# Reshaping a minibinder against inosine/xanthosine triphosphatase

Our target was an inosine/xanthosine triphosphatase from the bacterial candidate phyla. Its binding site combined charged helices with loops rich in glycine.

The target sequence: MKIIVGSKNELKINAVKEVLTLYPDLFPDTDILGVDSGVDLYGHPITLEETVEGAIDRAKKVLGDCDYSFGLEGGLLKVPLTKSGYMEISVCAVYNGSDISLGLSPAFEWPEDVTKMILSGKADGSQAFKRLGLTKEDKLGAIKGGIAGILTKGRLTREELIKTSVIAALIRLENPEYYNREGDSSHNI

The starting binder, 63 residues long: MPVKKSDFSDYQLARLRRTALRIVNGADANNDYDGDGFDVDDLPDDVKQMLRELAIEILEEQQ

The predicted pose of the binder on its target:
Amino acid sequence: MKIIVGSKNELKINAVKEVLTLYPDLFPDTDILGVDSGVDLYGHPITLEETVEGAIDRAKKVLGDCDYSFGLEGGLLKVPLTKSGYMEISVCAVYNGSDISLGLSPAFEWPEDVTKMILSGKADGSQAFKRLGLTKEDKLGAIKGGIAGILTKGRLTREELIKTSVIAALIRLENPEYYNREGDSSHNI
Amino acid sequence: MPVKKSDFSDYQLARLRRTALRIVNGADANNDYDGDGFDVDDLPDDVKQMLRELAIEILEEQQ
């Protein structure tokens, strides 16, 4: 089975690879390849809609000679009653050429100053975290465990968060009898 | 063919405009979120032109 991930980021590719080992019937004998989707042109998403569209766009742009493509996108979403007004979330889209299935990770609040810099256009994610002294890396994708790993002191890594979004995206694919019911079941069930 | 605004969704264009806003603010315009980042210097010439046009629009709005 051929799988394409719409990223060259090893954390994203490995997260998909590791999750798919849990599904030997749905994803037998997987050959997994990472491909640059080109979606990176657009900067860090600041709404759930932008993040979901980014995940879908990555999956669609890399669908080629493969059975499934995966798009993985991190972004901010509005959450009421938080200090910053926002949380960071990971979204997974899985695409078979016809249908998209989505999964979301747990979300967590970034430092308020980071979020303010992103929203005001003064920095993007990695630049904002570097300015706060949380990382020396110029790119967030180069950080093992990601910002989540740094902020949780290794208790919850970015790879673990991405894996949860992948698992959630596979729920409807593994349960076609509940999610792909033939017609509307409005008649006497 | 040059890239046009109509080649993007409303969400894609909003994200591109925020990149242009970083340019206007003198910030590093490089996008590196999620580890799939790019170097602005490596972008296609027509995308660079789109970012310049958006940056000019932002500067005009600030006047």
């Amino acid at each position: 089975m051929k799988i394409i991930v719409g990223s060259k980021n090893e954390l994203k590719i490995n997260a998909v690879k590791e999750v798919l080992t849990l599904y030997p019937d749905l994803f037998p004998d997987t050959d997994i390849l990472g491909v640059d989707s080109g979606v990176d042109l657009y900067g860090h998403p600041i709404t759930l809609e932008e993040t979901v569209e980014g995940a879908i766009d990555r999956a669609k742009k890399v669908l080629g000679d493969c059975d499934y493509s995966f798009g993985l996108e991190g972004g901010l979403l509005k959450v009421p009653l938080t200090k910053s007004g926002y949380m960071e979330i990971s979204v997974c889209a899985v695409y078979n050429g016809s249908d998209i299935s989505l999964g979301l990770s747990p979300a967590f609040e970034w430092p308020e100053d980071v979020t303010k810099m992103i929203l005001s256009g003064k920095a993007d994610g990695s630049q904002a975290f570097k300015r706060l002294g949380l990382t020396k890396e110029d790119k967030l994708g180069a950080i093992k465990g990601g910002i989540a790993g740094i902020l949780t002191k290794g208790r919850l890594t970015r790879e673990e968060l991405i894996k949860t979004s992948v698992i959630a995206a596979l729920i409807r694919l593994e349960n076609p009898e509940y999610y792909n019911r033939e017609g509307d079941s409005s008649h006497n069930i | 063919m040059p890239v046009k605004k109509s080649d993007f969704s409303d969400y894609q264009l909003a994200r591109l405009r925020r990149t242009a806003l970083r340019i206007v603010n003198g910030a590093d315009a490089n996008n590196d979120y999620d580890g799939d980042g790019f170097d602005v210097d490596d972008l296609p010439d027509d995308v660079k032109q789109m970012l310049r046009e958006l940056a000019i629009e932002i500067l005009e709005e600030q006047q």

Every structure, and the effect of every sequence change, came from computation rather than measurement. Each trial began from the best design so far, which I'll call the parent sequence.

At the outset, the binder's first helix lay across target Tyr42 and Glu50, while binder Asp34 and Asp36 reached a basic cluster formed by target Lys12, Arg58 and Arg158.

## p.Arg22Pro and p.Asp32Tyr

With p.Arg22Pro and p.Asp32Tyr, predicted recognition of the target was poorer than in the parent sequence. Proline gave up the first helix's salt bridge to target Asp124 and may have strained that helix. In the binder's first strand, Tyr32 stayed against target Lys139 and added a backbone hydrogen bond to Gly141, evidently without compensating.

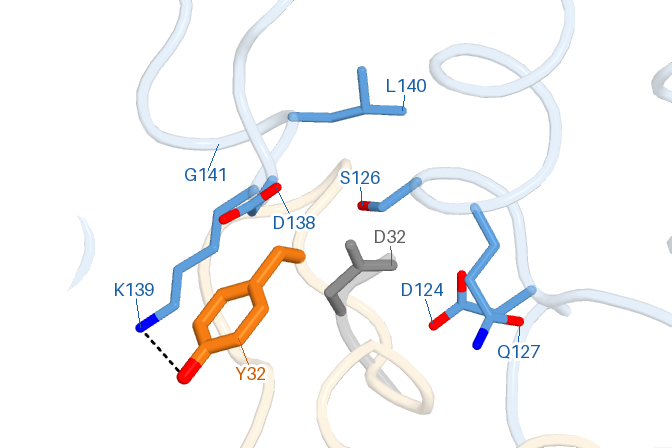
Here is p.Asp32Tyr near target Lys139 and Gly141, with the old side chain gray, the new orange and target residues blue. In every panel, a dashed line is a polar contact in that particular model; only those that persist from model to model count as bonds in the text.

## p.Leu16Met and p.Glu53Met

What p.Leu16Met and p.Glu53Met did to predicted binding was leave it about as it was. Binder Met16 still touched target Tyr42 but no longer Leu41. The binder's own position 53, in its second helix, made no steady contact either way. The parent sequence stayed.

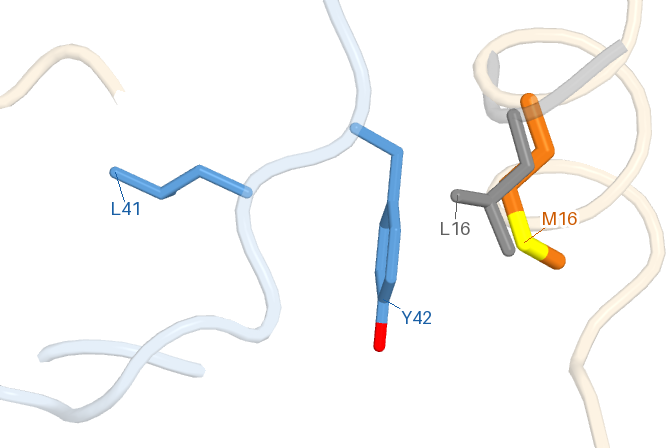
This is p.Leu16Met beside target Leu41 and Tyr42.

## p.Arg22Lys and p.Asp34Glu

After p.Arg22Lys and p.Asp34Glu, the binder was predicted to hold on more loosely. Both substitutions preserved charge, and in the binder's loop Glu34 kept the salt bridges to target Lys12 and Arg158. Binder Lys22, however, lost the bridge to target Asp124, so geometry may have mattered as well as charge.

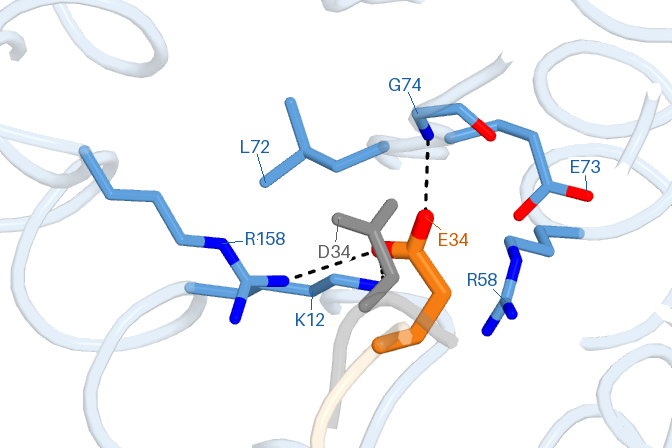
We see p.Asp34Glu among target Lys12, Glu73 and Arg158.

## p.Arg15Leu and p.Leu21Met

Computed binding strength with p.Arg15Leu and p.Leu21Met seemed level with the parent sequence, which was retained. Binder Leu15 gave up a salt bridge to target Glu73 and a hydrogen bond to Gly43, yet still rested on Tyr42 and Pro45. Binder Met21 stayed against target Gly121. Perhaps packing supplied much of position 15's value.

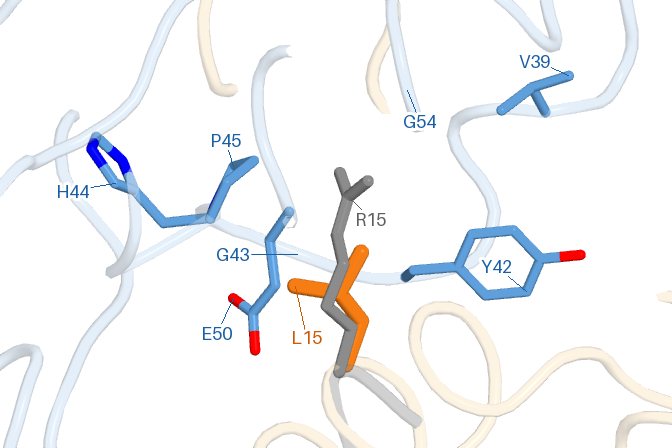
Here p.Arg15Leu appears with target Tyr42, Gly43 and Pro45.

## p.Gln12Val and p.Arg15Glu

The form carrying p.Gln12Val and p.Arg15Glu was predicted to grip far less tightly, and could not be placed reliably. Binder Gln12 had hydrogen-bonded to target Asp57, which valine's side chain cannot do. A glutamate at binder position 15 would also face target Glu50 and Glu73, making repulsion plausible.

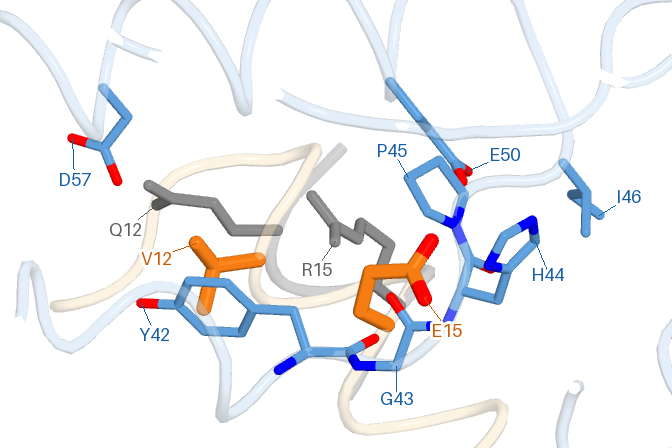
Laid onto the parent pose, p.Gln12Val and p.Arg15Glu appear near target Tyr42, Glu50 and Asp57.

## p.Ser9Arg and p.Asp34Lys

The p.Ser9Arg and p.Asp34Lys variant was dropped, with worse predicted binding. Binder Arg9 traded a hydrogen bond to target Glu53 for a salt bridge to Asp57. Binder Lys34 lost the bridges to target Lys12 and Arg158 and put positive charge beside the latter, a likely penalty.

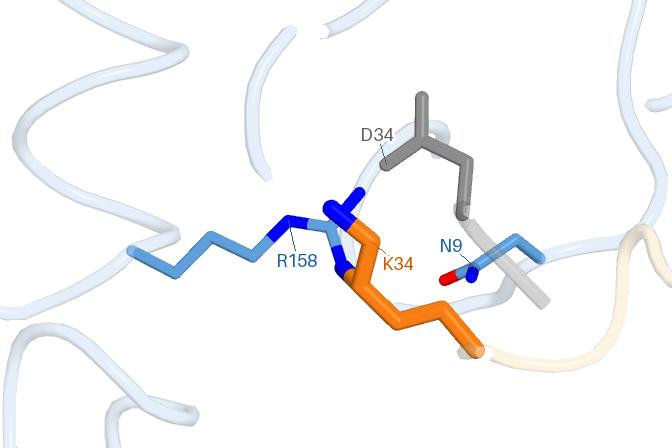
This shows p.Asp34Lys near target Asn9 and Arg158, with the old binder laid onto the new pose.

## p.Phe8Glu and p.Tyr33Trp

With p.Phe8Glu and p.Tyr33Trp, modelled recognition was far poorer, and no dependable arrangement emerged. Binder Phe8 had leaned on target Tyr42, and binder Tyr33 on target His44 and Gly74. Removing one ring or enlarging the other could have spoiled the fit.

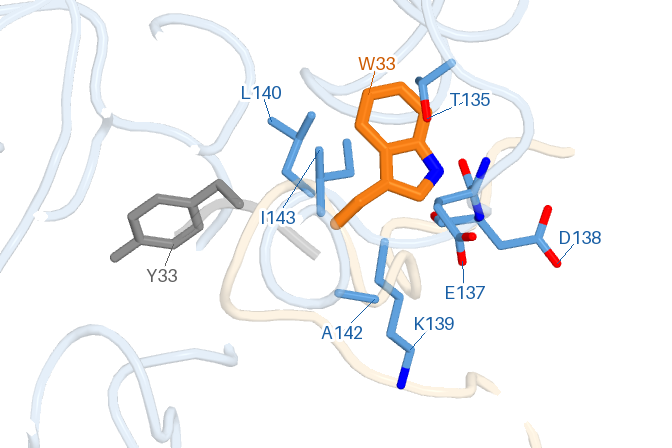
Overlaid on the parent pose, p.Tyr33Trp appears with target Asp138, Lys139 and Leu140.

## p.Arg22His and p.Asp34Glu

Together, p.Arg22His and p.Asp34Glu weakened predicted binding. Binder His22 touched target Asp124 without a salt bridge, while binder Glu34 bridged to target Arg158 but no longer Lys12. Again these positions changed together, so we cannot divide the blame.

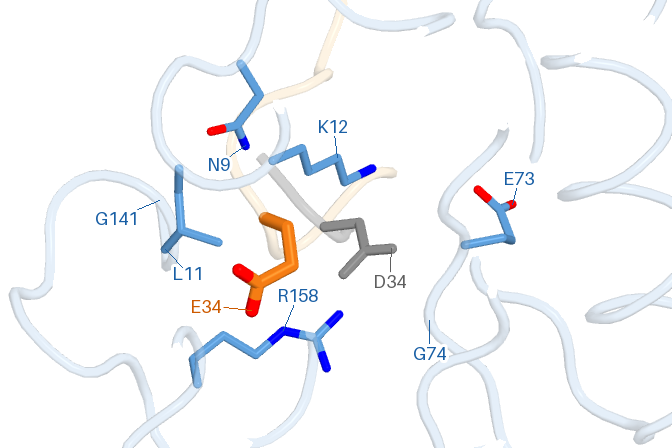
Here is p.Asp34Glu with target Asn9, Lys12 and Arg158.

## p.Ser9Ala and p.Gly35Ala

After p.Ser9Ala and p.Gly35Ala, the binder was expected to hold on more loosely. Binder Ala9 lacked the hydroxyl that had bonded to target Glu53. Binder Ala35 gained contact with target Gly141, but its loop may have needed glycine's backbone freedom.

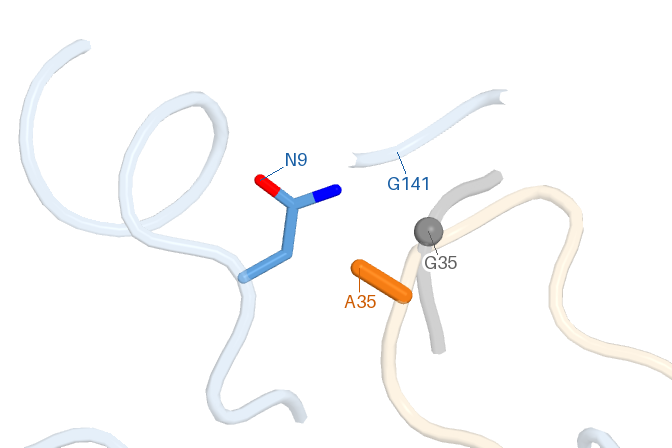
We see p.Gly35Ala beside target Asn9 and Gly141.

## p.Ser9Thr and p.Tyr11Thr

Predicted binding strength with p.Ser9Thr and p.Tyr11Thr was higher, and this became the parent sequence. Binder Thr9 only grazed target Glu53, but binder Thr11, in the first helix, took over the hydrogen bond while still lying against target Glu49, Glu50 and Glu53. A compact hydroxyl-bearing side chain may have suited this acidic surface, though neither substitution was tried alone.

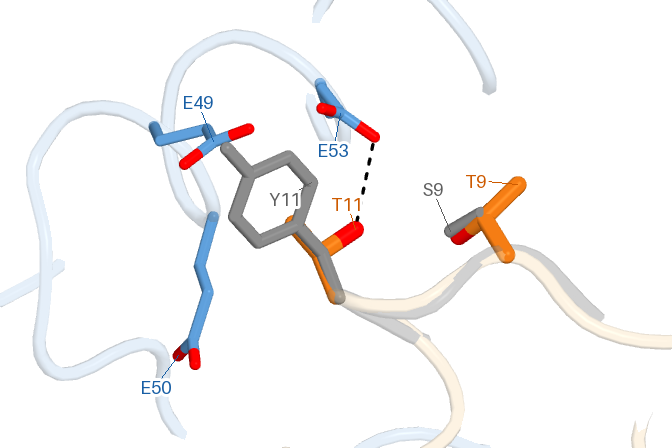
Here p.Ser9Thr and p.Tyr11Thr appear with target Glu49, Glu50 and Glu53.

## p.Arg18Lys and p.Phe38Tyr

The p.Arg18Lys and p.Phe38Tyr form had a far weaker computed grip and no trustworthy placement. Binder Arg18 had linked target Glu50 and the His44 backbone, which is harder for lysine. In the binder's second strand, Phe38 had nestled against target Asp40 through Gly43, where an added hydroxyl may not have fitted.

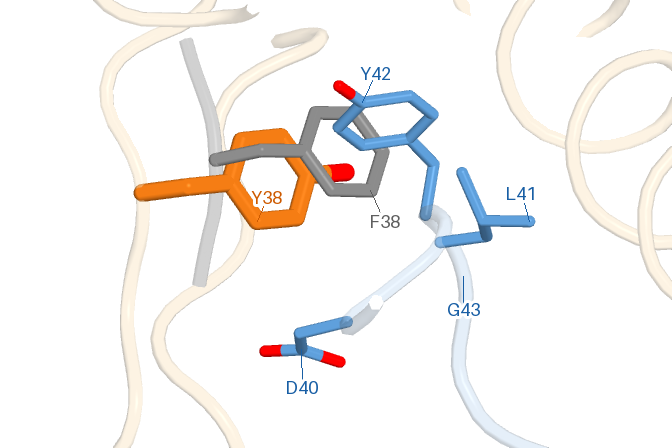
This is p.Phe38Tyr beside target Asp40 through Gly43.

## p.Thr9Ala and p.Asn25Asp

The p.Thr9Ala and p.Asn25Asp variant was discarded, with far worse predicted binding. Binder Asn25 had hydrogen-bonded to the backbone of target Ser120 and Gly121. Aspartate lost those bonds, probably because it lacks the amide donor. Binder Ala9 made no steady contact, and binder Thr11 lost its bond to target Glu53.

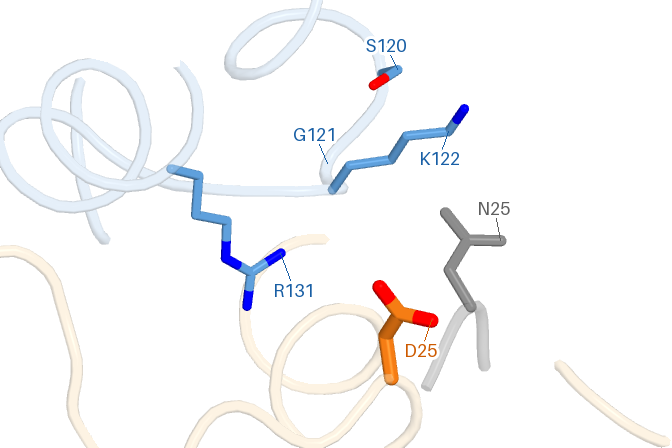
Here is p.Asn25Asp near target Ser120, Gly121 and Lys122.

## p.Arg18Ala and p.Asp34Phe

With p.Arg18Ala and p.Asp34Phe, predicted recognition was far poorer, and the binder's position became uncertain. Alanine could not replace the salt bridge to target Glu50, nor phenylalanine those to target Lys12 and Arg158. The pair plausibly removed anchors from separate parts of the site.

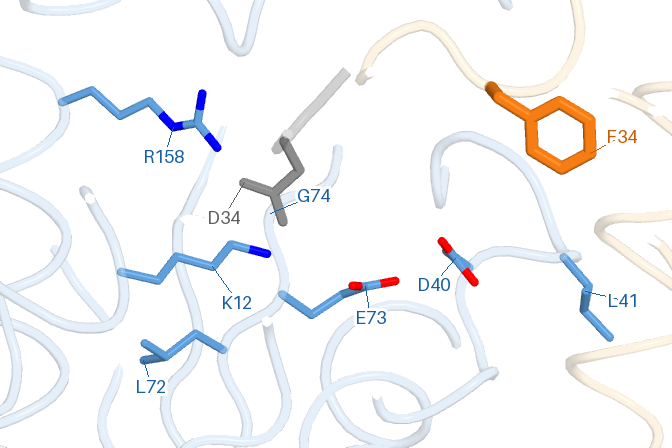
Laid onto the parent pose, p.Asp34Phe appears among target Lys12, Glu73 and Arg158.

## p.Asn31Tyr and p.Asp36Glu

What p.Asn31Tyr and p.Asp36Glu did to predicted binding was strengthen it greatly, and both joined the parent sequence. In the binder's first strand, Asn31 had touched only target Gly43. Tyrosine spread across target Tyr42, Gly43, His44, Asp124 and Gly125, and hydrogen-bonded to His44. In the second strand, binder Glu36 kept the bonds to target Ser7, Lys12 and Arg58 and reached Asn9.

Nearby, binder Asp32 gained hydrogen bonds to target Ser126, while binder Asp34 lost its bridge to target Lys12. A ring spanning two target loops is a tempting explanation, but the credit belongs to the pair.

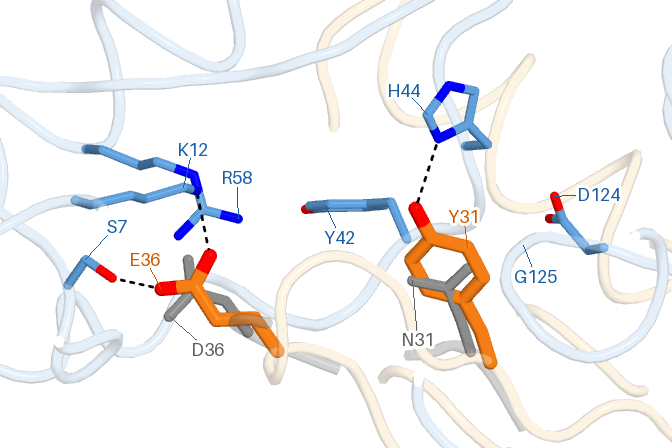
We see p.Asn31Tyr and p.Asp36Glu with target Lys12, Tyr42, His44, Arg58 and Asp124.

## p.Gly37Asn and p.Pro44Leu

After p.Gly37Asn and p.Pro44Leu, the modelled hold was far looser, with no reliable pose. Binder Gly37 had merely brushed target Asp40, and binder Pro44 had rested on target Leu41. Such modest contacts hardly explain the loss, so these residues may have shaped the binder's backbone.

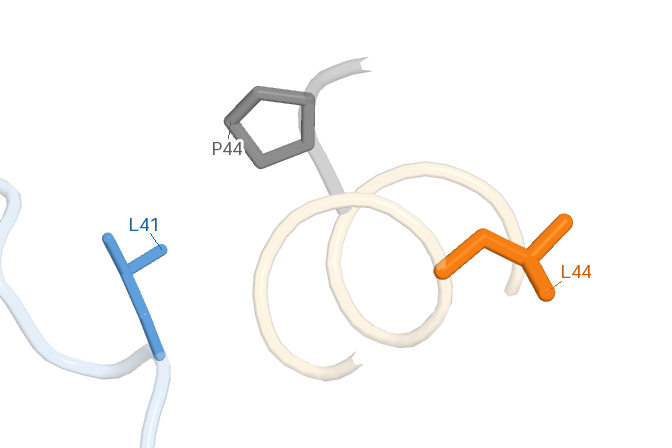
Overlaid on the parent pose, p.Pro44Leu appears beside target Leu41.

## p.Arg15Lys and p.Leu16Ile

Computed binding strength with p.Arg15Lys and p.Leu16Ile seemed far lower. Binder Lys15 kept its packing but lost the bonds to target Gly43 and Glu73, while binder Ile16 touched target Leu41 as well as Tyr42. Remember that leucine at position 15 had shed the same bonds in an earlier variant that held level, so these contacts leave the large drop unexplained.

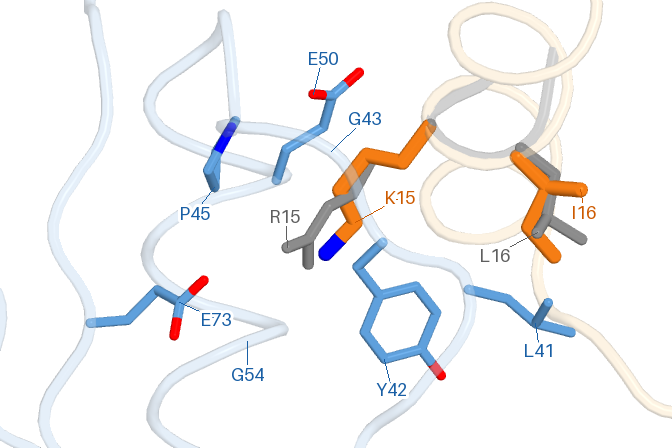
Here are p.Arg15Lys and p.Leu16Ile with target Leu41, Tyr42 and Glu73.

## p.Gln12Met and p.Asp34Gln

The p.Gln12Met and p.Asp34Gln form was predicted to grip less tightly. Binder Met12 stayed against target Tyr42 but lost the hydrogen bond. Binder Gln34 added hydrogen bonds to target Ser126, Ile147 and Arg158, yet surrendered the Arg158 salt bridge, which may have been worth more.

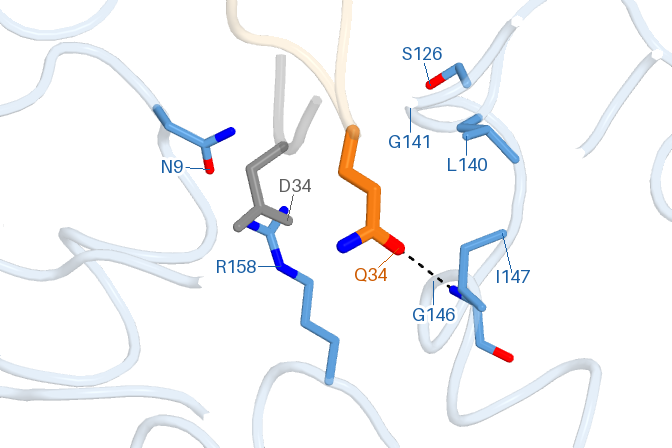
This is p.Asp34Gln among target Ser126, Ile147 and Arg158.

## p.Thr9Trp and p.Leu16Ala

The p.Thr9Trp and p.Leu16Ala variant was set aside, with far worse predicted binding. Binder Trp9 gained packing against target Glu53 and Ile56, but binder Ala16 scarcely reached target Tyr42, possibly leaving a cavity. Farther away, binder Glu36 lost its bridge to target Arg58.

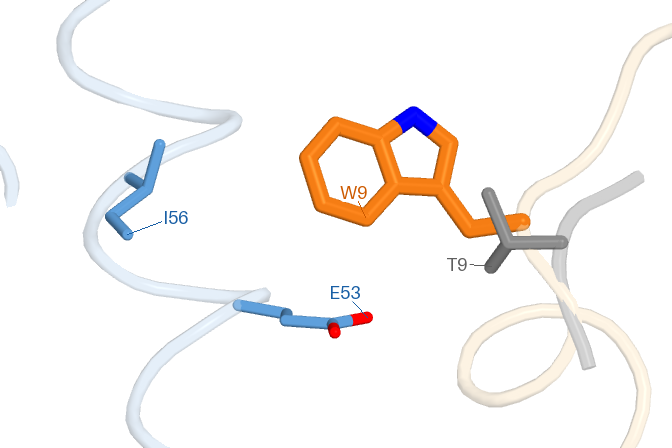
Here is p.Thr9Trp beside target Glu53 and Ile56.

## The resulting design

The best design carried p.Ser9Thr, p.Tyr11Thr, p.Asn31Tyr and p.Asp36Glu, and was predicted to bind far better than the start.

Its sequence: MPVKKSDFTDTQLARLRRTALRIVNGADANYDYDGEGFDVDDLPDDVKQMLRELAIEILEEQQ

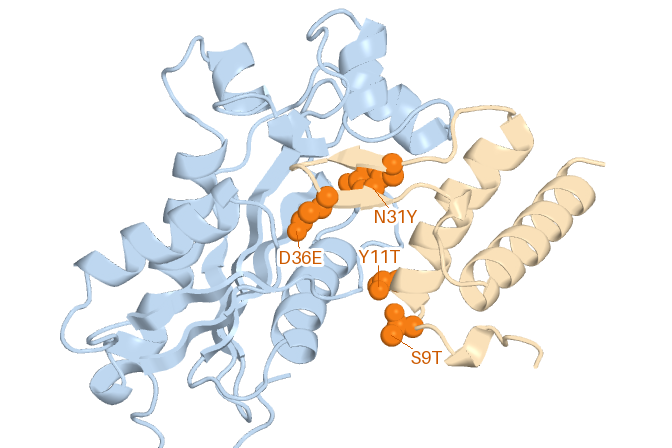
The whole complex shows the target in pale blue, the binder in pale orange and the substituted side chains as orange spheres.

So what did this target want? Along the binder's first helix, the predictions favored a small hydroxyl at 11 facing target Glu53, with glutamine at 12 and substantial side chains at 15 and 16 against target Tyr42. They favored arginines at 18 and 22 for target Glu50 and Asp124, and an amide at 25 for the target backbone. Beyond that helix, they favored tyrosine at 31 between the target's loops, aspartate at 34 and glutamate at 36 for its basic cluster, and phenylalanine at 38 against target Leu41.

Because substitutions always came in pairs, each preference remains an inference. With that caution, the predictions argued against acids at binder positions 15 and 25, removing the negative charge at 34, shrinking 16, replacing Gly35, Gly37 or Pro44, and assuming that lysine can stand in for arginine.